Biochemist: How does a small protein grip a site made of an exposed strand edge, hydrophobic side chains and glycine-rich turns? Our target is the SCP domain-containing protein from carrot, Daucus carota subsp. sativus.

Target sequence: MARLHLLSLSLIVLSISYSSLSQGPPRPQLRANAQAFLDAHNNARAKVGVLPLKWSAILESNTSLVFQNQSGLRSCSFAKLSGTTYGVNLIWTTGPLVSPQEAVTSWVAANKYYNFAHNSCLSGQQCGGYTQVVWNESLELGCAQGLCADSALTICIYNPPGNTVGEKPY

Starting 67-residue minibinder: MKMILRITFAHVPADKFFPVMEIVFELPDDLLKAAGNPEKQEAAIDKFKEKLREEGAEVKDVELTNE

Predicted structure:
Amino acid sequence: MARLHLLSLSLIVLSISYSSLSQGPPRPQLRANAQAFLDAHNNARAKVGVLPLKWSAILESNTSLVFQNQSGLRSCSFAKLSGTTYGVNLIWTTGPLVSPQEAVTSWVAANKYYNFAHNSCLSGQQCGGYTQVVWNESLELGCAQGLCADSALTICIYNPPGNTVGEKPY
Amino acid sequence: MKMILRITFAHVPADKFFPVMEIVFELPDDLLKAAGNPEKQEAAIDKFKEKLREEGAEVKDVELTNE
Repeated sequence: MARLHLLSLSLIVLSISYSSLSQGPPRPQLRANAQAFLDAHNNARAKVGVLPLKWSAILESNTSLVFQNQSGLRSCSFAKLSGTTYGVNLIWTTGPLVSPQEAVTSWVAANKYYNFAHNSCLSGQQCGGYTQVVWNESLELGCAQGLCADSALTICIYNPPGNTVGEKPY
Repeated sequence: MKMILRITFAHVPADKFFPVMEIVFELPDDLLKAAGNPEKQEAAIDKFKEKLREEGAEVKDVELTNE
């Protein structure tokens, strides 16, 4: 009785402490676009059993630099982004911006062509946008969008990078 | 007519660190002019991939679609 009671109290205290740590102050609310990018990624990741990404203000800031100094001058033709440090998914379109949900859906749509057993993509198709979205070892996400004259650019970057040659996404 | 260009990068494991983030992205006129011609699109995509690779971007996929 006393030992079980002490163990119960210890478990309750550990649970309360764990719950308090895991339920600490609410995080600042993301902007609607950031939350939409994050939710759409994490919906796709959940379907294959990989952990959710966390939004990174640092990655968002690095991505949005593409638009602040050059693309805001009437063109998305010139963006400088090193592709060696982060994973990158990019959509350029004529006309208006795609929504965050449309962008992620466009990348995830390739899941129907992806063969996980062989880590291969159906001949003539492209699966790299999908495999990056669900890349298990990627932990952080940051995205930005920009309008140009008659076109729009959407970029998401991932840290650590996914699509490592020869590796499966999960 | 709506054109959609999707680009995804590959990662080649490197021994280098450097979180330098700079990508050169230039919309290739050859690729845009090839819209609607599959053979010209394939050649233009290959040329675009090689240009990105020469600039240090390892590319996994480039896809151009139109409506």

Structural biologist: The starting binder pairs its first strand with the target's Val88 to Thr94 stretch, with a helix and a second strand alongside. Every structure here is computed, and every binding verdict is a prediction from a modeled interface, with nothing measured.

Biochemist: Does T8Q improve recognition of the target?

Structural biologist: No, predicted recognition is far worse. The binder's Thr8, on the first strand, hydrogen-bonds to target Asn89 and the Gly129 backbone while nestling against Gly128 and Gly129. Glutamine yields no reliable pose, perhaps because it is too long for that spot.

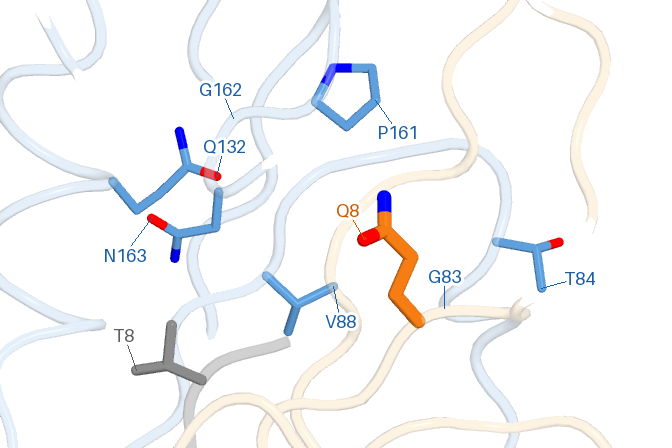
T8Q overlaid on the earlier pose near target Val88, Gln132 and Asn163, with the old side chain gray, the new one orange and target residues blue. Here and below, any dashes link polar atoms that lie close in one sampled model; the text goes by what most predictions agree on, which may be fewer bonds.

Biochemist: What would you expect E22D to do to binding strength?

Structural biologist: Probably nothing. On the binder's first helix, aspartate keeps glutamate's salt bridge to target Lys80 and adds a hydrogen bond to Ser82, while binder Val24 meets target Phe78. Either acid seems adequate.

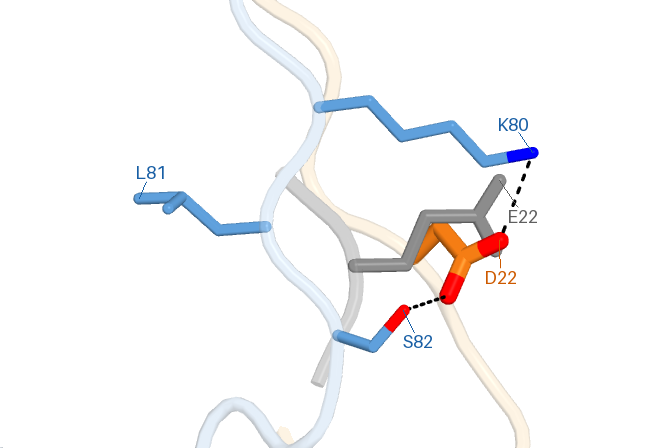
E22D beside target Lys80, Leu81 and Ser82.

Biochemist: Does T8L bind more strongly than the current lead, our starting design?

Structural biologist: No, predicted binding weakens sharply, and the placement becomes uncertain. Leucine adds bulk beside the target's glycines and has no hydroxyl to offer Asn89.

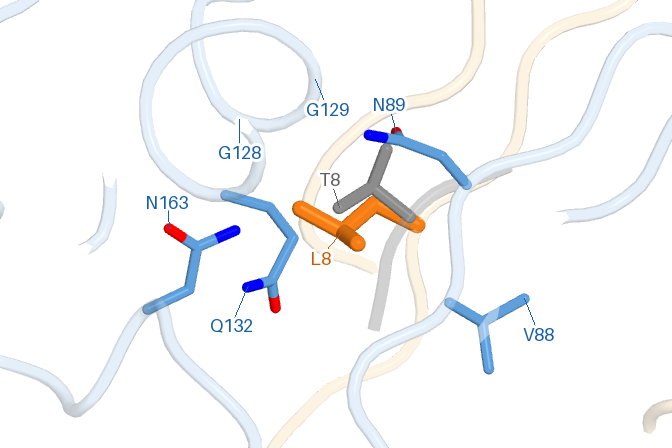
T8L with target Asn89, Gly128 and Gly129.

Biochemist: Is D61G a gain or a loss?

Structural biologist: Seemingly a loss, with no dependable pose predicted. Asp61, on the binder's second strand, rests against target Gln126 and hydrogen-bonds to the backbone of Cys127 and Gly128. Glycine removes the carboxylate that likely holds it there.

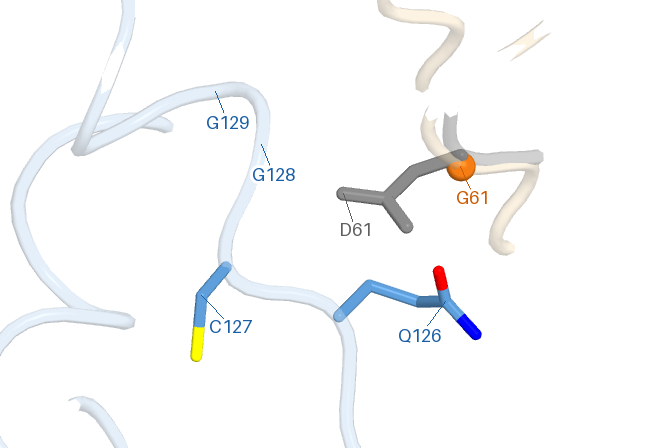
D61G beside target Gln126, Cys127 and Gly128.

Biochemist: Does I4M represent an improvement?

Structural biologist: Predicted binding is neither better nor worse. The binder's Ile4, on the first strand, touches target Thr93. Flexible methionine reaches Ile91 as well, to no evident benefit.

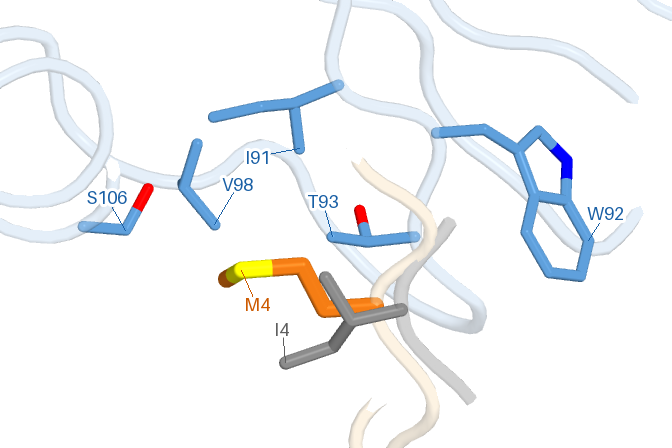
I4M near target Ile91 and Thr93.

Biochemist: Does T8V give better recognition?

Structural biologist: No, modeled recognition falls steeply, without a trustworthy pose. Valine nearly matches threonine's shape but has a methyl in place of the hydroxyl. Taken with glutamine and leucine, this suggests the position needs both compactness and hydrogen bonding.

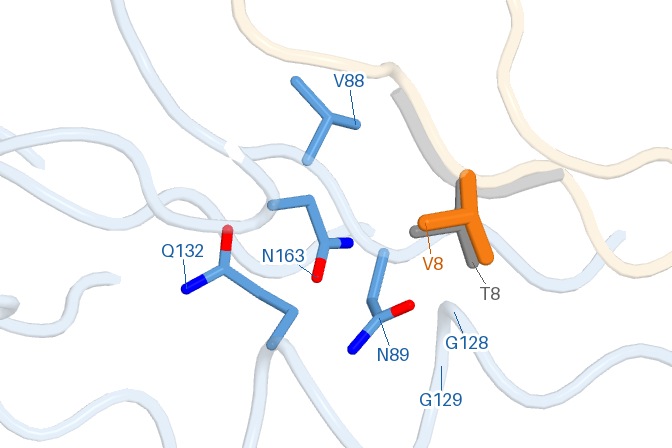
T8V with target Asn89, Gly128 and Gly129.

Biochemist: What should D61L do to binding?

Structural biologist: Probably weaken it greatly, and the model finds no convincing placement. Leucine branches like aspartate, but its hydrocarbon tip cannot hydrogen-bond to the target's Cys127 and Gly128 backbone.

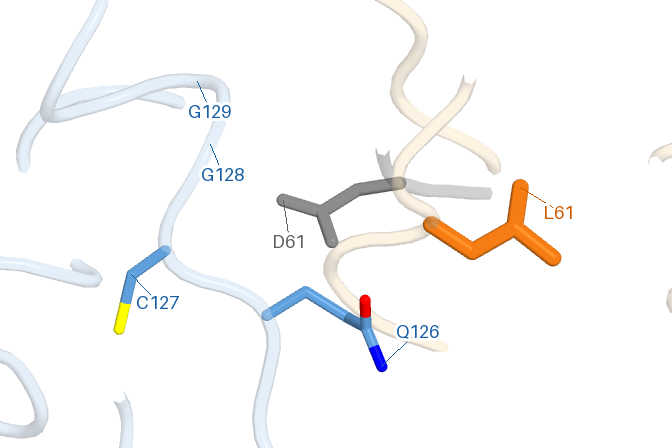
D61L overlaid on the earlier pose beside target Gln126, Cys127 and Gly128.

Biochemist: Does D61E bring stronger binding than the current lead?

Structural biologist: No, computed binding weakens, again with an uncertain pose. Glutamate keeps the charge but carries it one carbon farther out. I infer that the target's backbone calls for a carboxylate at aspartate's reach.

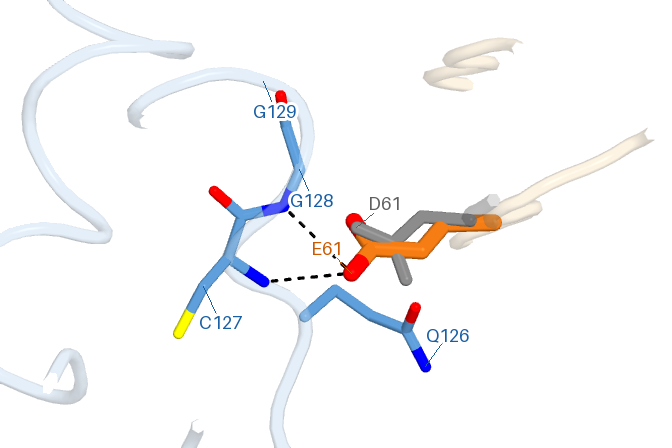
D61E near target Gln126 through Gly129.

Biochemist: In your view, is I23L a gain or a loss?

Structural biologist: Seemingly a wash in the prediction. The binder's Ile23, on the first helix, makes backbone hydrogen bonds with target Lys80 and Leu81, and leucine retains the Leu81 bond. These are main-chain contacts, which may explain the tolerance.

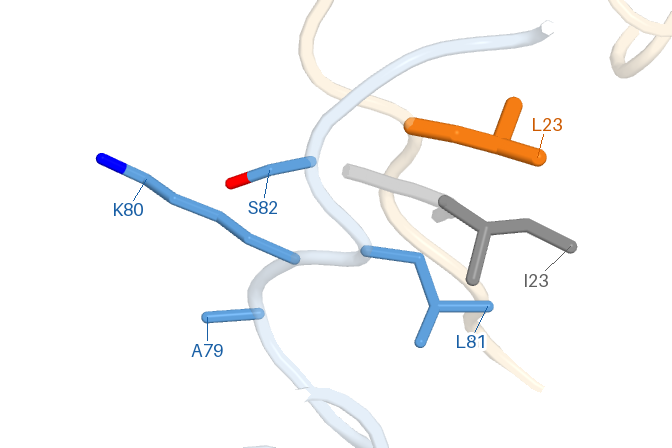
I23L beside target Lys80 and Leu81.

Biochemist: Is M3F an improvement?

Structural biologist: It is predicted to be no better or worse. Near the start of the binder's first strand, phenylalanine trades methionine's packing against target Trp92 for packing against Thr94. The backbone hydrogen bonds to Thr94 persist.

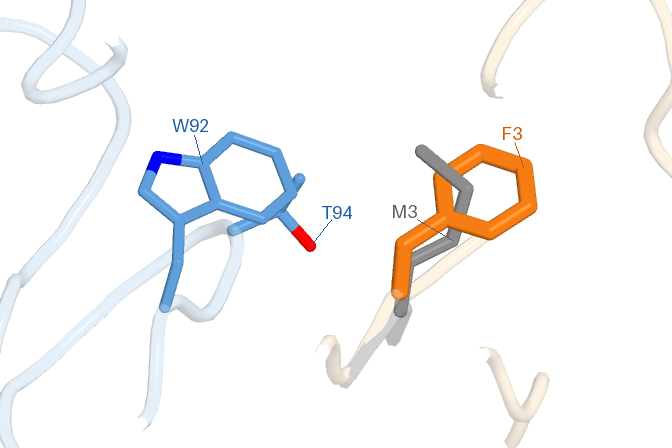
M3F with target Trp92 and Thr94.

Biochemist: Does V20I confer improved recognition?

Structural biologist: No, modeled recognition is essentially unaffected. The binder's Val20, on the first helix, only grazes target Ser82 and Thr85, and isoleucine just brushes Ser82. The extra carbon apparently has little to press against.

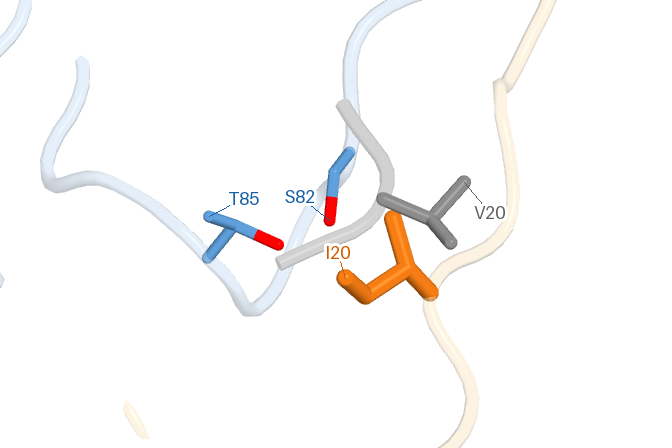
V20I near target Ser82 and Thr85, with the old binder overlaid on the new pose.

Biochemist: What do you expect from F9Q?

Structural biologist: Probably weaker binding, and no pose is convincing. The binder's Phe9 pairs backbones with target Val88, lays its ring against that valine, and makes a main-chain hydrogen bond to Asn163. Glutamine has the same backbone, so the missing hydrophobic ring is the likely cause.

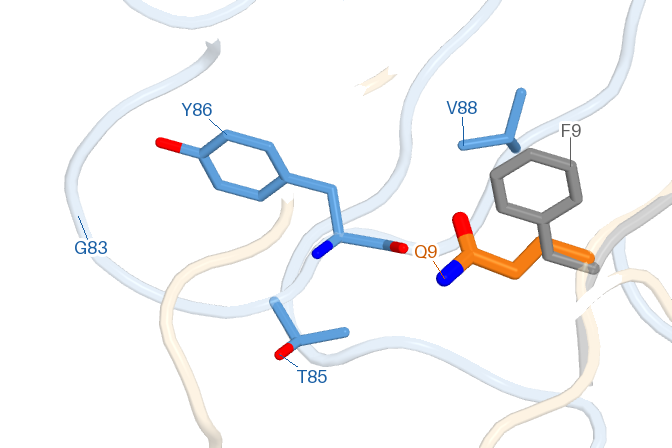
F9Q near target Tyr86 and Val88.

Biochemist: Does L5T bind more strongly than the current lead?

Structural biologist: No, predicted binding weakens and the pose is in doubt. The binder's Leu5 both pairs with target Trp92 along the strand and leans on it. Threonine suits strands, but is probably too short and polar to cover the indole.

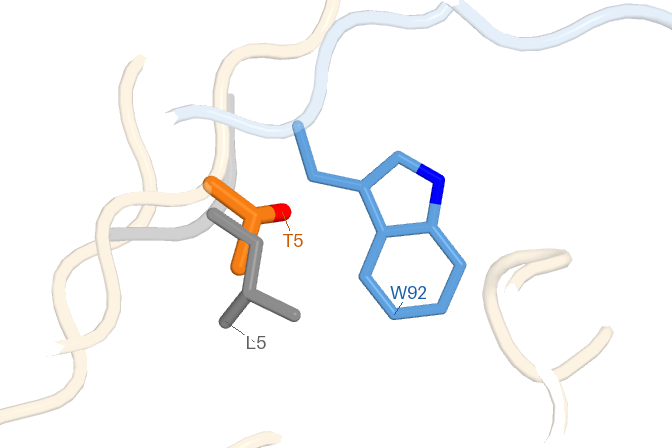
L5T beside target Trp92.

Biochemist: Would you call F18Y a gain or a loss?

Structural biologist: Seemingly neither, by the prediction. The binder's Phe18, on the first helix, makes a backbone hydrogen bond to target Thr85, whereas tyrosine has no lasting contact. That bond seems dispensable in this pose.

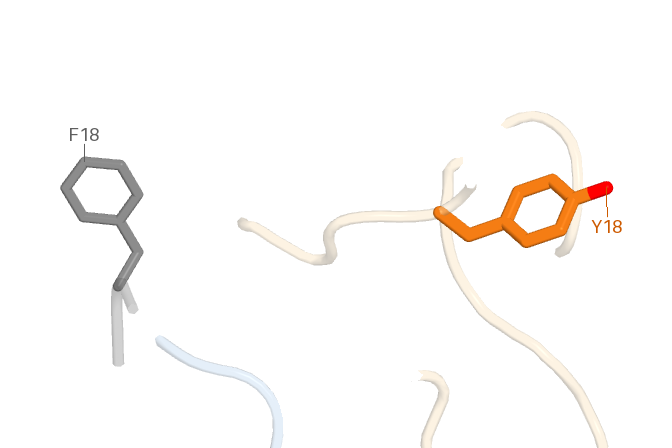
F18Y with the old binder overlaid on the new pose and no target residue close enough to draw.

Biochemist: Does E54A represent an improvement?

Structural biologist: Yes, a predicted improvement, and it becomes the current lead. Neither glutamate nor alanine, on the binder's second helix, steadily touches the target. Elsewhere, binder Pro28 replaces Leu27 against target Trp92, and binder Lys60 loses contact with target Asn163. These changes don't clearly explain the gain, though alanine's preference for helices might steady the fold.

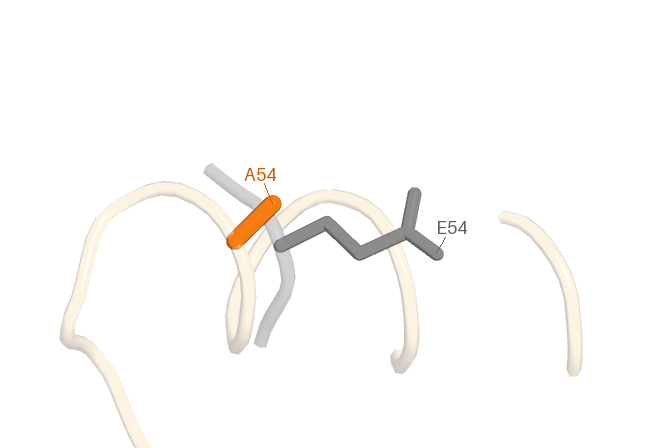
E54A, with no target residue close enough to draw.

Biochemist: Does adding D29E to that lead improve recognition?

Structural biologist: Yes, predicted recognition improves greatly, and the substitution is kept. Asp29, on the binder's first helix, hydrogen-bonds to target Ser75, while glutamate makes no stable contact and the pose shifts. Binder Val12 gains backbone hydrogen bonds with target Thr85 and Tyr86. Binder Ala10 meets target Asn163 as binder His11 lets go of Asn163 and Thr164. The benefit plausibly comes from this longer strand pairing.

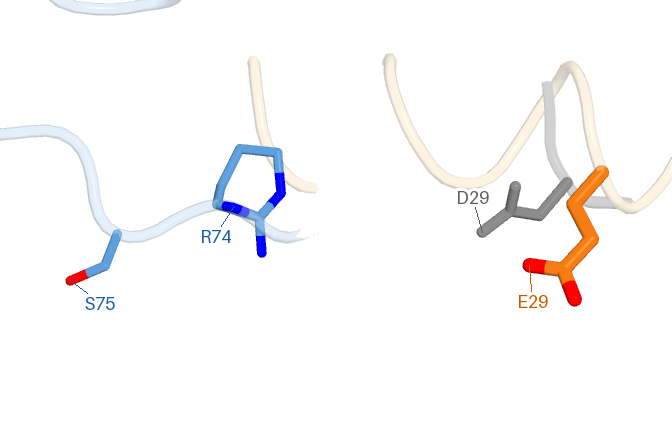
D29E near target Arg74 and Ser75.

Biochemist: Which design is best overall?

Structural biologist: E54A+D29E, which is predicted to bind far better than the start and has a confidently modeled interface.

Its sequence: MKMILRITFAHVPADKFFPVMEIVFELPEDLLKAAGNPEKQEAAIDKFKEKLRAEGAEVKDVELTNE

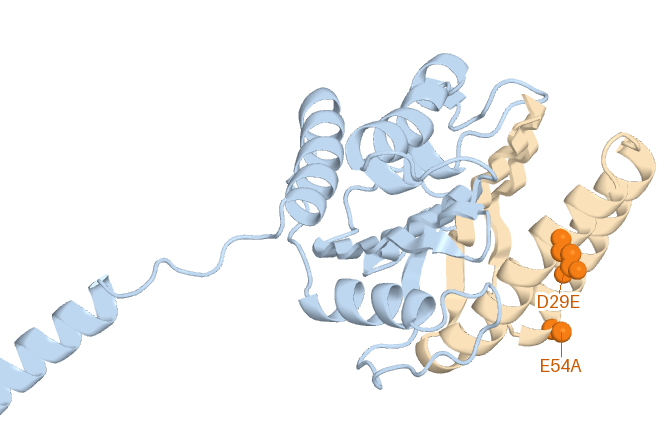
The final complex, target pale blue and binder pale orange, with the side chains changed by E54A+D29E as orange spheres.

Biochemist: So what does this target want from a binder?

Structural biologist: The predictions favor a strand that pairs with the target's exposed edge, using binder Met3, Leu5, Ile7, Phe9 and Val12 opposite target Thr94, Trp92, Leu90, Val88 and Tyr86. Positions 5 and 9 do best with sizable hydrophobic side chains, and the polar replacements tried there are ones to avoid.

They also favor short, well-fitted polar groups near target Gly128: binder Thr8 for Asn89 and Gly129, and binder Asp61 for the Cys127 and Gly128 backbone. Avoid lengthening either or removing its hydrogen-bonding group.

In the final model, binder Phe17, Phe18, Met21 and Phe25 cover a hydrophobic patch including target Phe78, Leu90, Leu153 and Ile155, although no substitution tests that arrangement. Conservative changes at binder positions 3, 4, 18, 20, 22 and 23 make little predicted difference in the starting design. Finally, the predictions favor keeping binder Ala54 and Glu29, which appear to help indirectly, since neither holds a steady contact with the target.